The target is a DUF3168 domain-containing protein.

Target sequence: MLLSEVREYLKTKIECPQWYIGKIDATKEQCIGIYSIRGPRNHIALGGLENTSYSTKAISILVHWGKNANIAEQKAQEVFNVLFGQDAVIGGKRVIDFKMITTEPIGVGTDKNNIYEYVIEVNIIHER

Starting minibinder sequence: GPNFRVEKKEYLLKDAPPEIKKLYEKHIKLHGEDSIGKVIKTPSLEIVMLTEGDNITVYFVYYQ

Predicted complex (target, then binder):
């Protein structure tokens, strides 16, 4: 599962002026960055019941959202709620769980431009 | 919307019902420890297990 496929899914659910993969442009007042992170130590088994198996894609989402703390928190919560408890199809693959690593958006303060930032970490459990 | 739905159940191994413990043993033989994989497959139902130490997550994937 590619980060760009995750981005395209999130774009169908979330209004955001600018999306980034593996970075952000911090000069933007409002943007979302999507990053791969180290996943759990799950083995991919060969054989078993079928050739089709499941995999985990571990990601971090950085919500970089303006100079109003309340608006930024609300946006981060919106992003969290698009994932938590949902079924989805991403990149043509069935997603059976968004296993949230963070139980809520984690506020990480402001950057050098006084832009509020939140982090959401999730394991996307999907058919391979 | 998607053509499937998912039910999730979570257990600690020591507290799991006998049928879940049997599926766990099958899962470990098929996929090893700390893994995710199918343990049952029928045309209408797929049972997928995730193990993380003694934590067990079971996904019941219903098609259609």
């Amino acid at each position: 599962m590619l980060l760009s496929e995750v981005r395209e899914y999130l774009k169908t659910k979330i209004e955001c002026p600018q999306w980034y993969i593996g970075k952000i442009d911090a000069t933007k007042e409002q943007c979302i960055g999507i990053y791969s992170i180290r996943g759990p130590r799950n083995h991919i088994a060969l054989g078993g019941l079928e050739n089709t198996s499941y995999s985990t894609k571990a990601i971090s989402i950085l919500v970089h959202w303006g100079k109003n703390a309340n608006i930024a928190e609300q946006k981060a919560q919106e992003v969290f709620n698009v994932l938590f408890g949902q079924d989805a199809v991403i990149g043509g693959k069935r997603v059976i769980d968004f296993k949230m690593i963070t139980t809520e958006p984690i506020g990480v303060g402001t950057d050098k431009n006084n832009i509020y930032e939140y982090v959401i970490e999730v394991n996307i459990i999907h058919e391979r | 919307g998607p053509n499937f739905r998912v039910e999730k159940k979570e257990y600690l191994l020591k507290d799991a019902p006998p049928e879940i413990k049997k599926l766990y043993e099958k899962h470990i033989k098929l996929h090893g420890e700390d893994s995710i994989g199918k343990v049952i497959k029928t045309p209408s139902l797929e049972i997928v297990m995730l193990t993380e130490g003694d934590n067990i997550t079971v996904y019941f994937v219903y098609y259609q």

All structures and binding effects described here are computed predictions, not experimental measurements.

The first variant changes I to S at position 40 of the binder, and its predicted engagement with the target likely remains steady. Neither side chain keeps a stable target contact from this site on strand 2, which may be why the swap matters little. The starting design remains the parent sequence, on which further mutations are made.

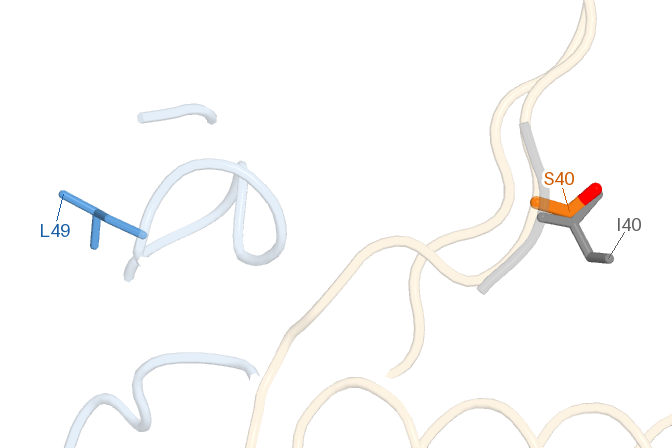
I to S at position 40 near target L49, with the old side chain gray, the new one orange and the target blue. The close-ups each come from a single predicted structure, whose polar contacts are dashed; the text follows the consensus of the predictions, so the two can differ.

With D to S at position 34 and I to F at position 36, the modelled variant seems to bind less strongly than the parent sequence. In the parent, loop residue D34 only grazes the target, while I36 on strand 2 rests against target Y54 and I125. A rigid ring may fit poorly there, but the variant cannot be placed reliably, so the cause is uncertain. Both mutations are dropped.

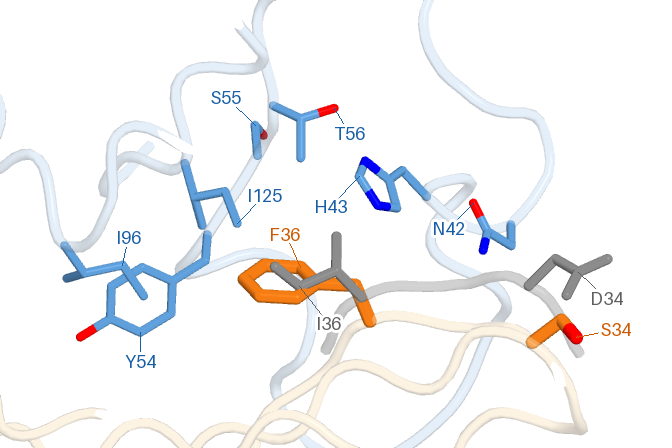
D to S at position 34 and I to F at position 36, with target H43, Y54 and I125.

For H to M at position 31 with Y to L at position 63, we'd expect stronger binding than the parent's. On the binder's helix, M31 keeps histidine's contact with target A45, a nonpolar partner that plausibly suits methionine. On strand 4, L63 largely gives up tyrosine's contact with target R94, which now forms a salt bridge with binder E46. Binder E33 also gains a backbone hydrogen bond to target H43, and binder V61 meets target I96. Neither mutation can be credited alone, and both enter the parent sequence.

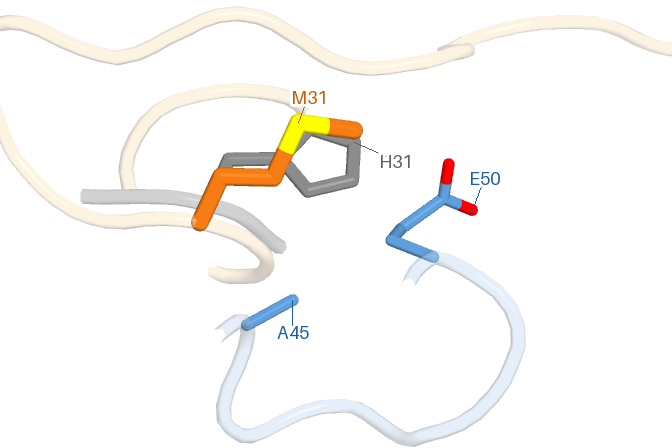
H to M at position 31, with target A45 and E50.

When L changes to D at position 50, predicted binding holds. This strand 3 residue trades packing against target K99 for salt bridges with target R41 and K99. Contacts are lost elsewhere, including that of binder I36 with target I125, and may offset the new charge pairs. The parent keeps L50.

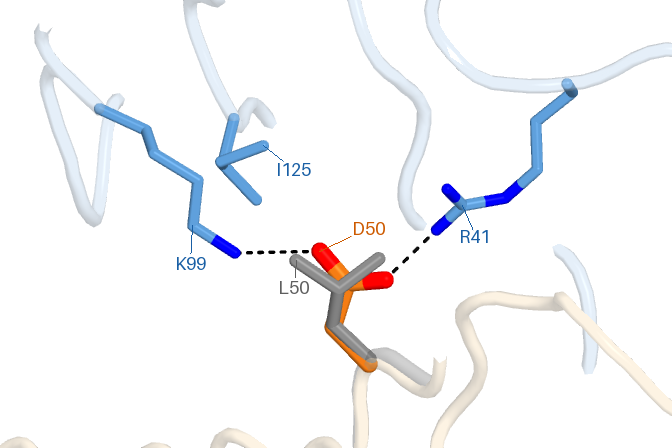
L to D at position 50, with target R41, K99 and I125.

Against the target, the variant with E to D at position 46 and V to I at position 48 is predicted to perform worse than the parent. Binder E46, on strand 3, hydrogen-bonds to target Y54 and pairs with target R94; aspartate does neither. Since binder I48 retains valine's contacts with target Y54 and I96, the acid's shorter reach is the likelier cause. Neither mutation is kept.

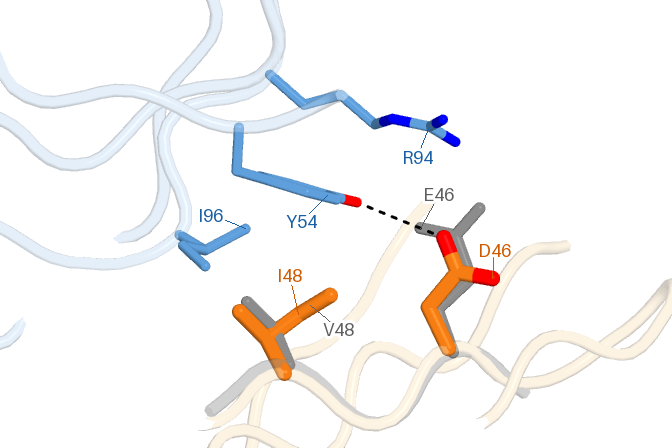
E to D at position 46 and V to I at position 48, with target Y54, R94 and I96.

The next variant combines F to M at position 4, D to F at position 34 and K to S at position 38, and its modelled engagement likely fades. On strand 1, binder F4 lies against target D87, R94 and V95, whereas methionine touches R94 and I96. Binder F34 and S38 gain main-chain hydrogen bonds to target R41 and N51, respectively, but lysine's packing against target S53 and Y54 disappears. The whole binder also shifts, obscuring individual effects. The parent is unchanged.

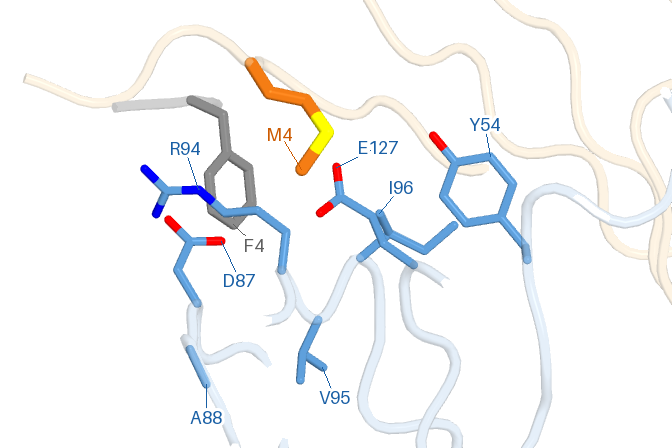
F to M at position 4, with target D87, R94, V95 and I96.

With F to G at position 4 and L to N at position 30, it seems the variant binds far less strongly than the parent in the prediction. No dependable bound arrangement emerges. Glycine removes the ring that covers target D87, R94 and V95, and it generally destabilizes strands. Asparagine may unsettle the helix where binder L30 makes a main-chain hydrogen bond with target L46. Either could contribute, and both are discarded.

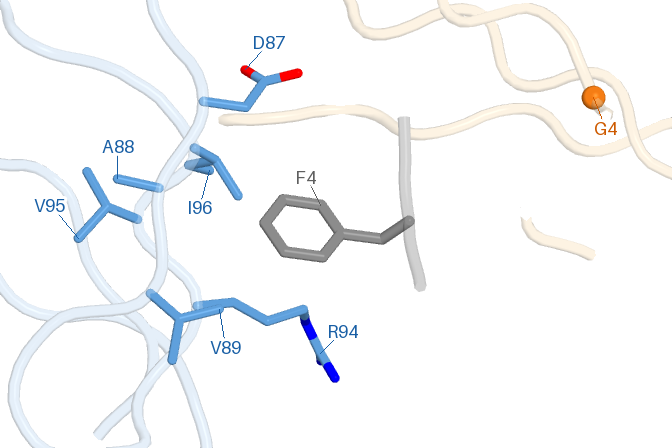
F to G at position 4, laid onto the parent's pose, with target D87, R94 and V95.

For V to K at position 6, M to H at position 31 and I to A at position 36, we'd expect weaker binding than the parent's. Binder K6, on strand 1, gains a salt bridge with target D87 and a hydrogen bond to the backbone of target I96. However, binder H31 exchanges packing against target A45 for a backbone hydrogen bond to target H43, and binder A36 scarcely reaches target Y54 and I125. Lost nonpolar packing may outweigh the polar gains, and the variant is set aside.

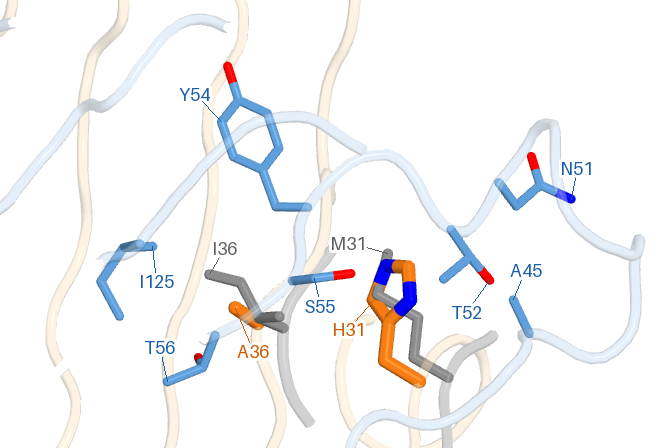
M to H at position 31 and I to A at position 36, with target A45, Y54 and I125.

When K changes to V at position 38, predicted binding improves. Lysine lies along target S53 and Y54; valine keeps the Y54 contact, packs against target N51 and hydrogen-bonds to it through the backbone. Bonds to N51 also appear in earlier variants that bring no gain, so valine's compact shape and preference for strands may be what helps on strand 2. V38 joins the parent sequence.

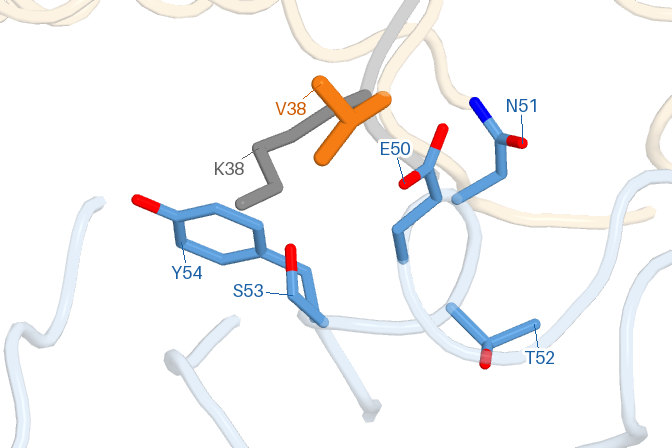
K to V at position 38, with target N51, S53 and Y54.

The form with D to N at position 34 is predicted to perform on a par with the parent. Either loop residue merely brushes target H43, suggesting that the negative charge contributes little. The parent keeps D34.

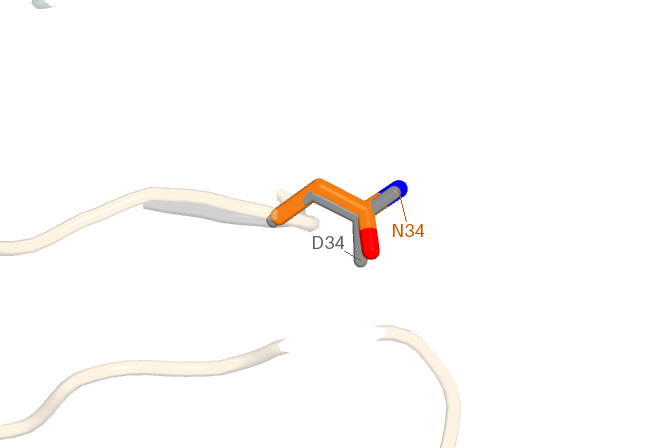
D to N at position 34, with no target residue close enough to be drawn.

With M to L at position 31, computed engagement likely remains steady. Leucine sits against target A45 and N51 just as methionine does, so either hydrophobic side chain appears to serve. The parent retains M31.

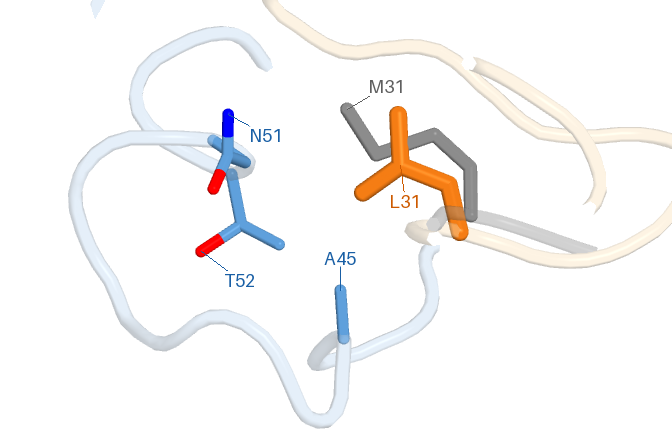
M to L at position 31, with target A45, N51 and T52.

The variant with L to I at position 30 seems, as modelled, to bind about as strongly as the parent. Leucine only skims the target here, while isoleucine touches target N51 and makes a main-chain hydrogen bond with target L46. The closer contacts bring no evident benefit, and the mutation is not adopted.

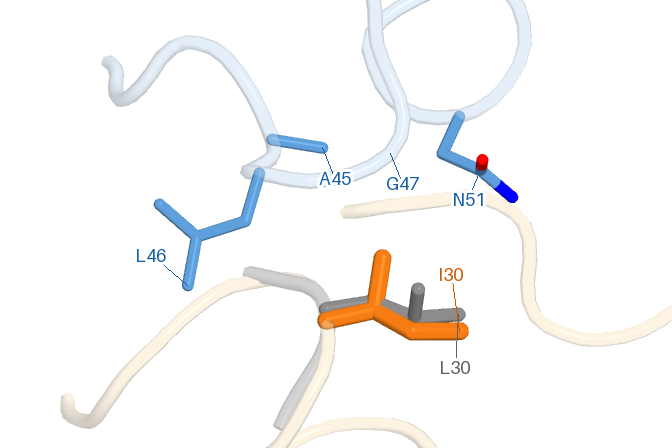
L to I at position 30, with target A45, L46, G47 and N51.

For P to F at position 2, V to Q at position 38 and V to W at position 61, we'd expect far weaker binding than the parent's. Binder P2 hardly meets target V89, but binder V38 fits against target N51 and Y54, and binder V61 against target I96. Polar glutamine or bulky tryptophan could disrupt these fits, although there is no trustworthy pose to confirm it. None is carried forward.

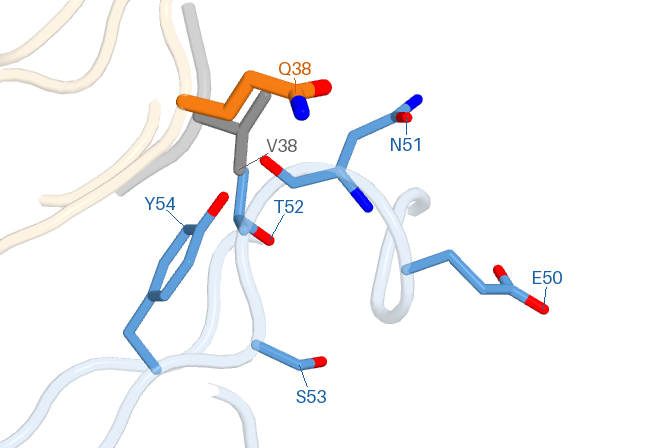
V to Q at position 38, with target N51 and Y54.

When M to L at position 31 is paired with V to A at position 48, predicted binding worsens. Leucine again contacts target A45 and N51 and is neutral on its own, which points to position 48. There alanine still touches target Y54 but no longer reaches target I96, probably leaving a gap in the hydrophobic packing. The parent stands.

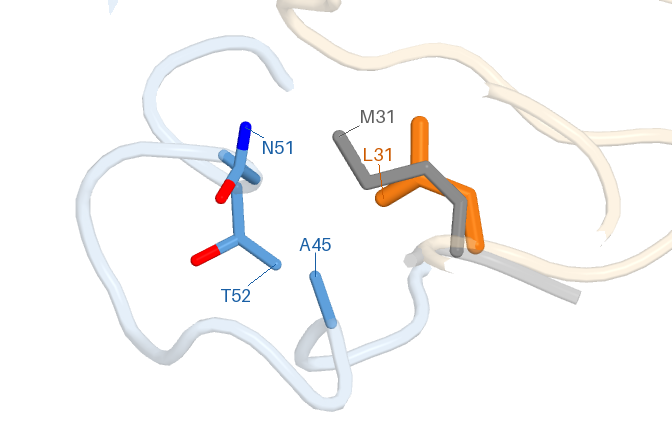
M to L at position 31 in the paired variant, with target A45, N51 and T52.

Against the target, the form with E to K at position 46 is predicted to perform far worse than the parent. Lysine rests against target Y54 but loses glutamate's hydrogen bond to it and the salt bridge with target R94. A positive charge near that arginine is probably repelled, which may explain why binder F4, V48 and L63 also lose contacts. The parent keeps E46.

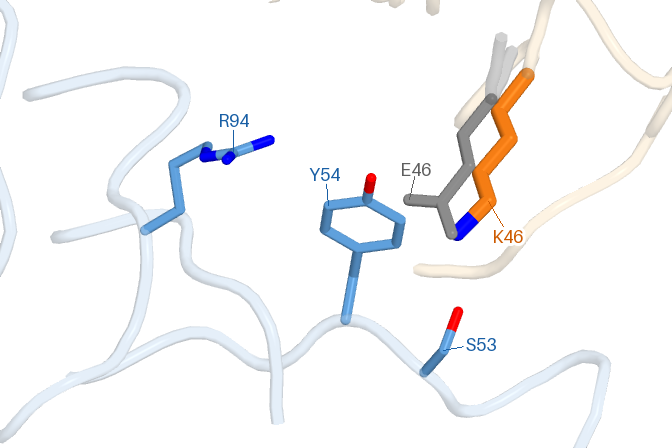
E to K at position 46, with target S53, Y54 and R94.

With P to W at position 2, E to Q at position 52 and Y to K at position 59, predicted engagement likely fades sharply. In the parent, E52 on strand 3 pairs with target K99, while Y59 on strand 4 covers target I96 and D97 and hydrogen-bonds to the latter. The mutations remove both the acid and the ring, but the variant's placement is too uncertain to apportion the loss. All are dropped.

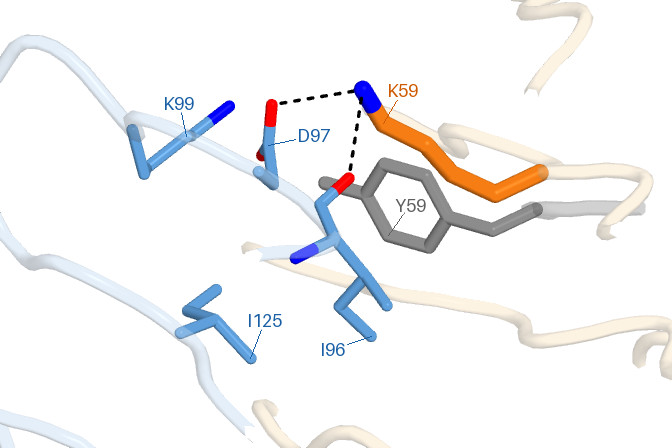
Y to K at position 59, with target I96, D97 and K99.

With P to K at position 2, E to K at position 33 and M to I at position 49, the modelled variant seems to bind more strongly than the parent. Where proline only grazes target V89, binder K2 forms a salt bridge with target E127 and lies against target R94 despite their like charges. Binder loop residue K33 turns a glancing contact with target H43 into a backbone hydrogen bond, and position 49 makes no lasting contact before or after. The salt bridge plausibly helps, though its effect is not isolated. All three mutations are kept.

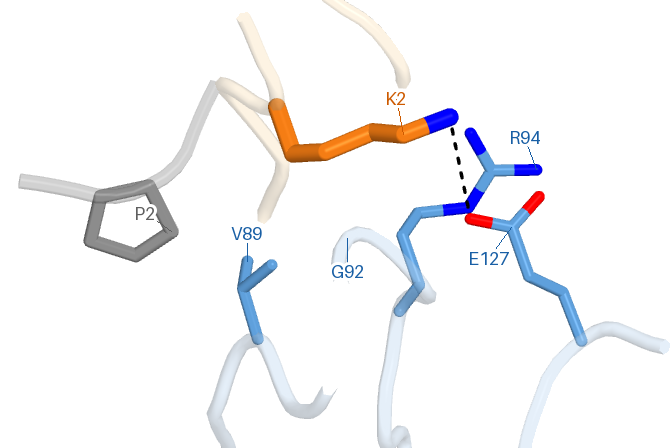
P to K at position 2, with the earlier binder laid onto the variant's pose, near target V89, R94 and E127.

This variant is the best overall, with predicted binding far better than the starting design's: GKNFRVEKKEYLLKDAPPEIKKLYEKHIKLMGKDSIGVVIKTPSLEIVILTEGDNITVYFVYLQ

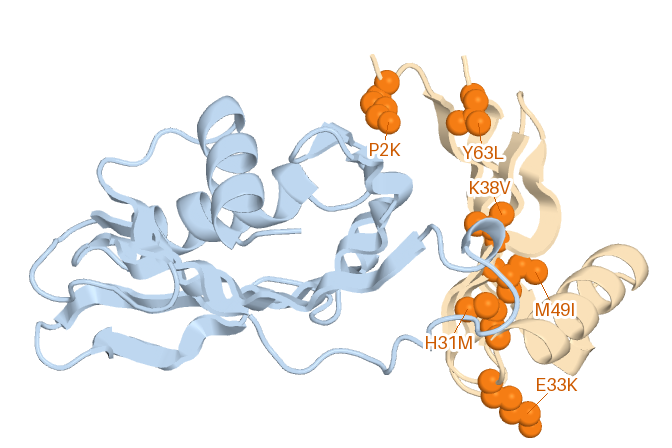
The final complex, with the target pale blue, the binder pale orange and side chains that differ from the start as orange spheres.

The predictions favor a binder whose strands cover target Y54, I96 and I125 with branched hydrophobic side chains: I36, V38, V48 and V61. Around these, they favor aromatic rings at binder positions 4 and 59, and methionine or leucine at position 31 against target A45. Glutamate at position 46 has the reach and charge to engage both target Y54 and R94. Binder K2 and K8 complement target E127 and D97, respectively, while binder E10 and E52 pair with target K99.

Binder positions 30, 34, 40 and 50 tolerate the single mutations tried. The clearest things to avoid are a positive charge at position 46 and a smaller side chain at position 48. Combined mutations also caution, less directly, against shortening binder E46, removing the rings at positions 4 and 59, or greatly changing side-chain size at positions 36 and 61.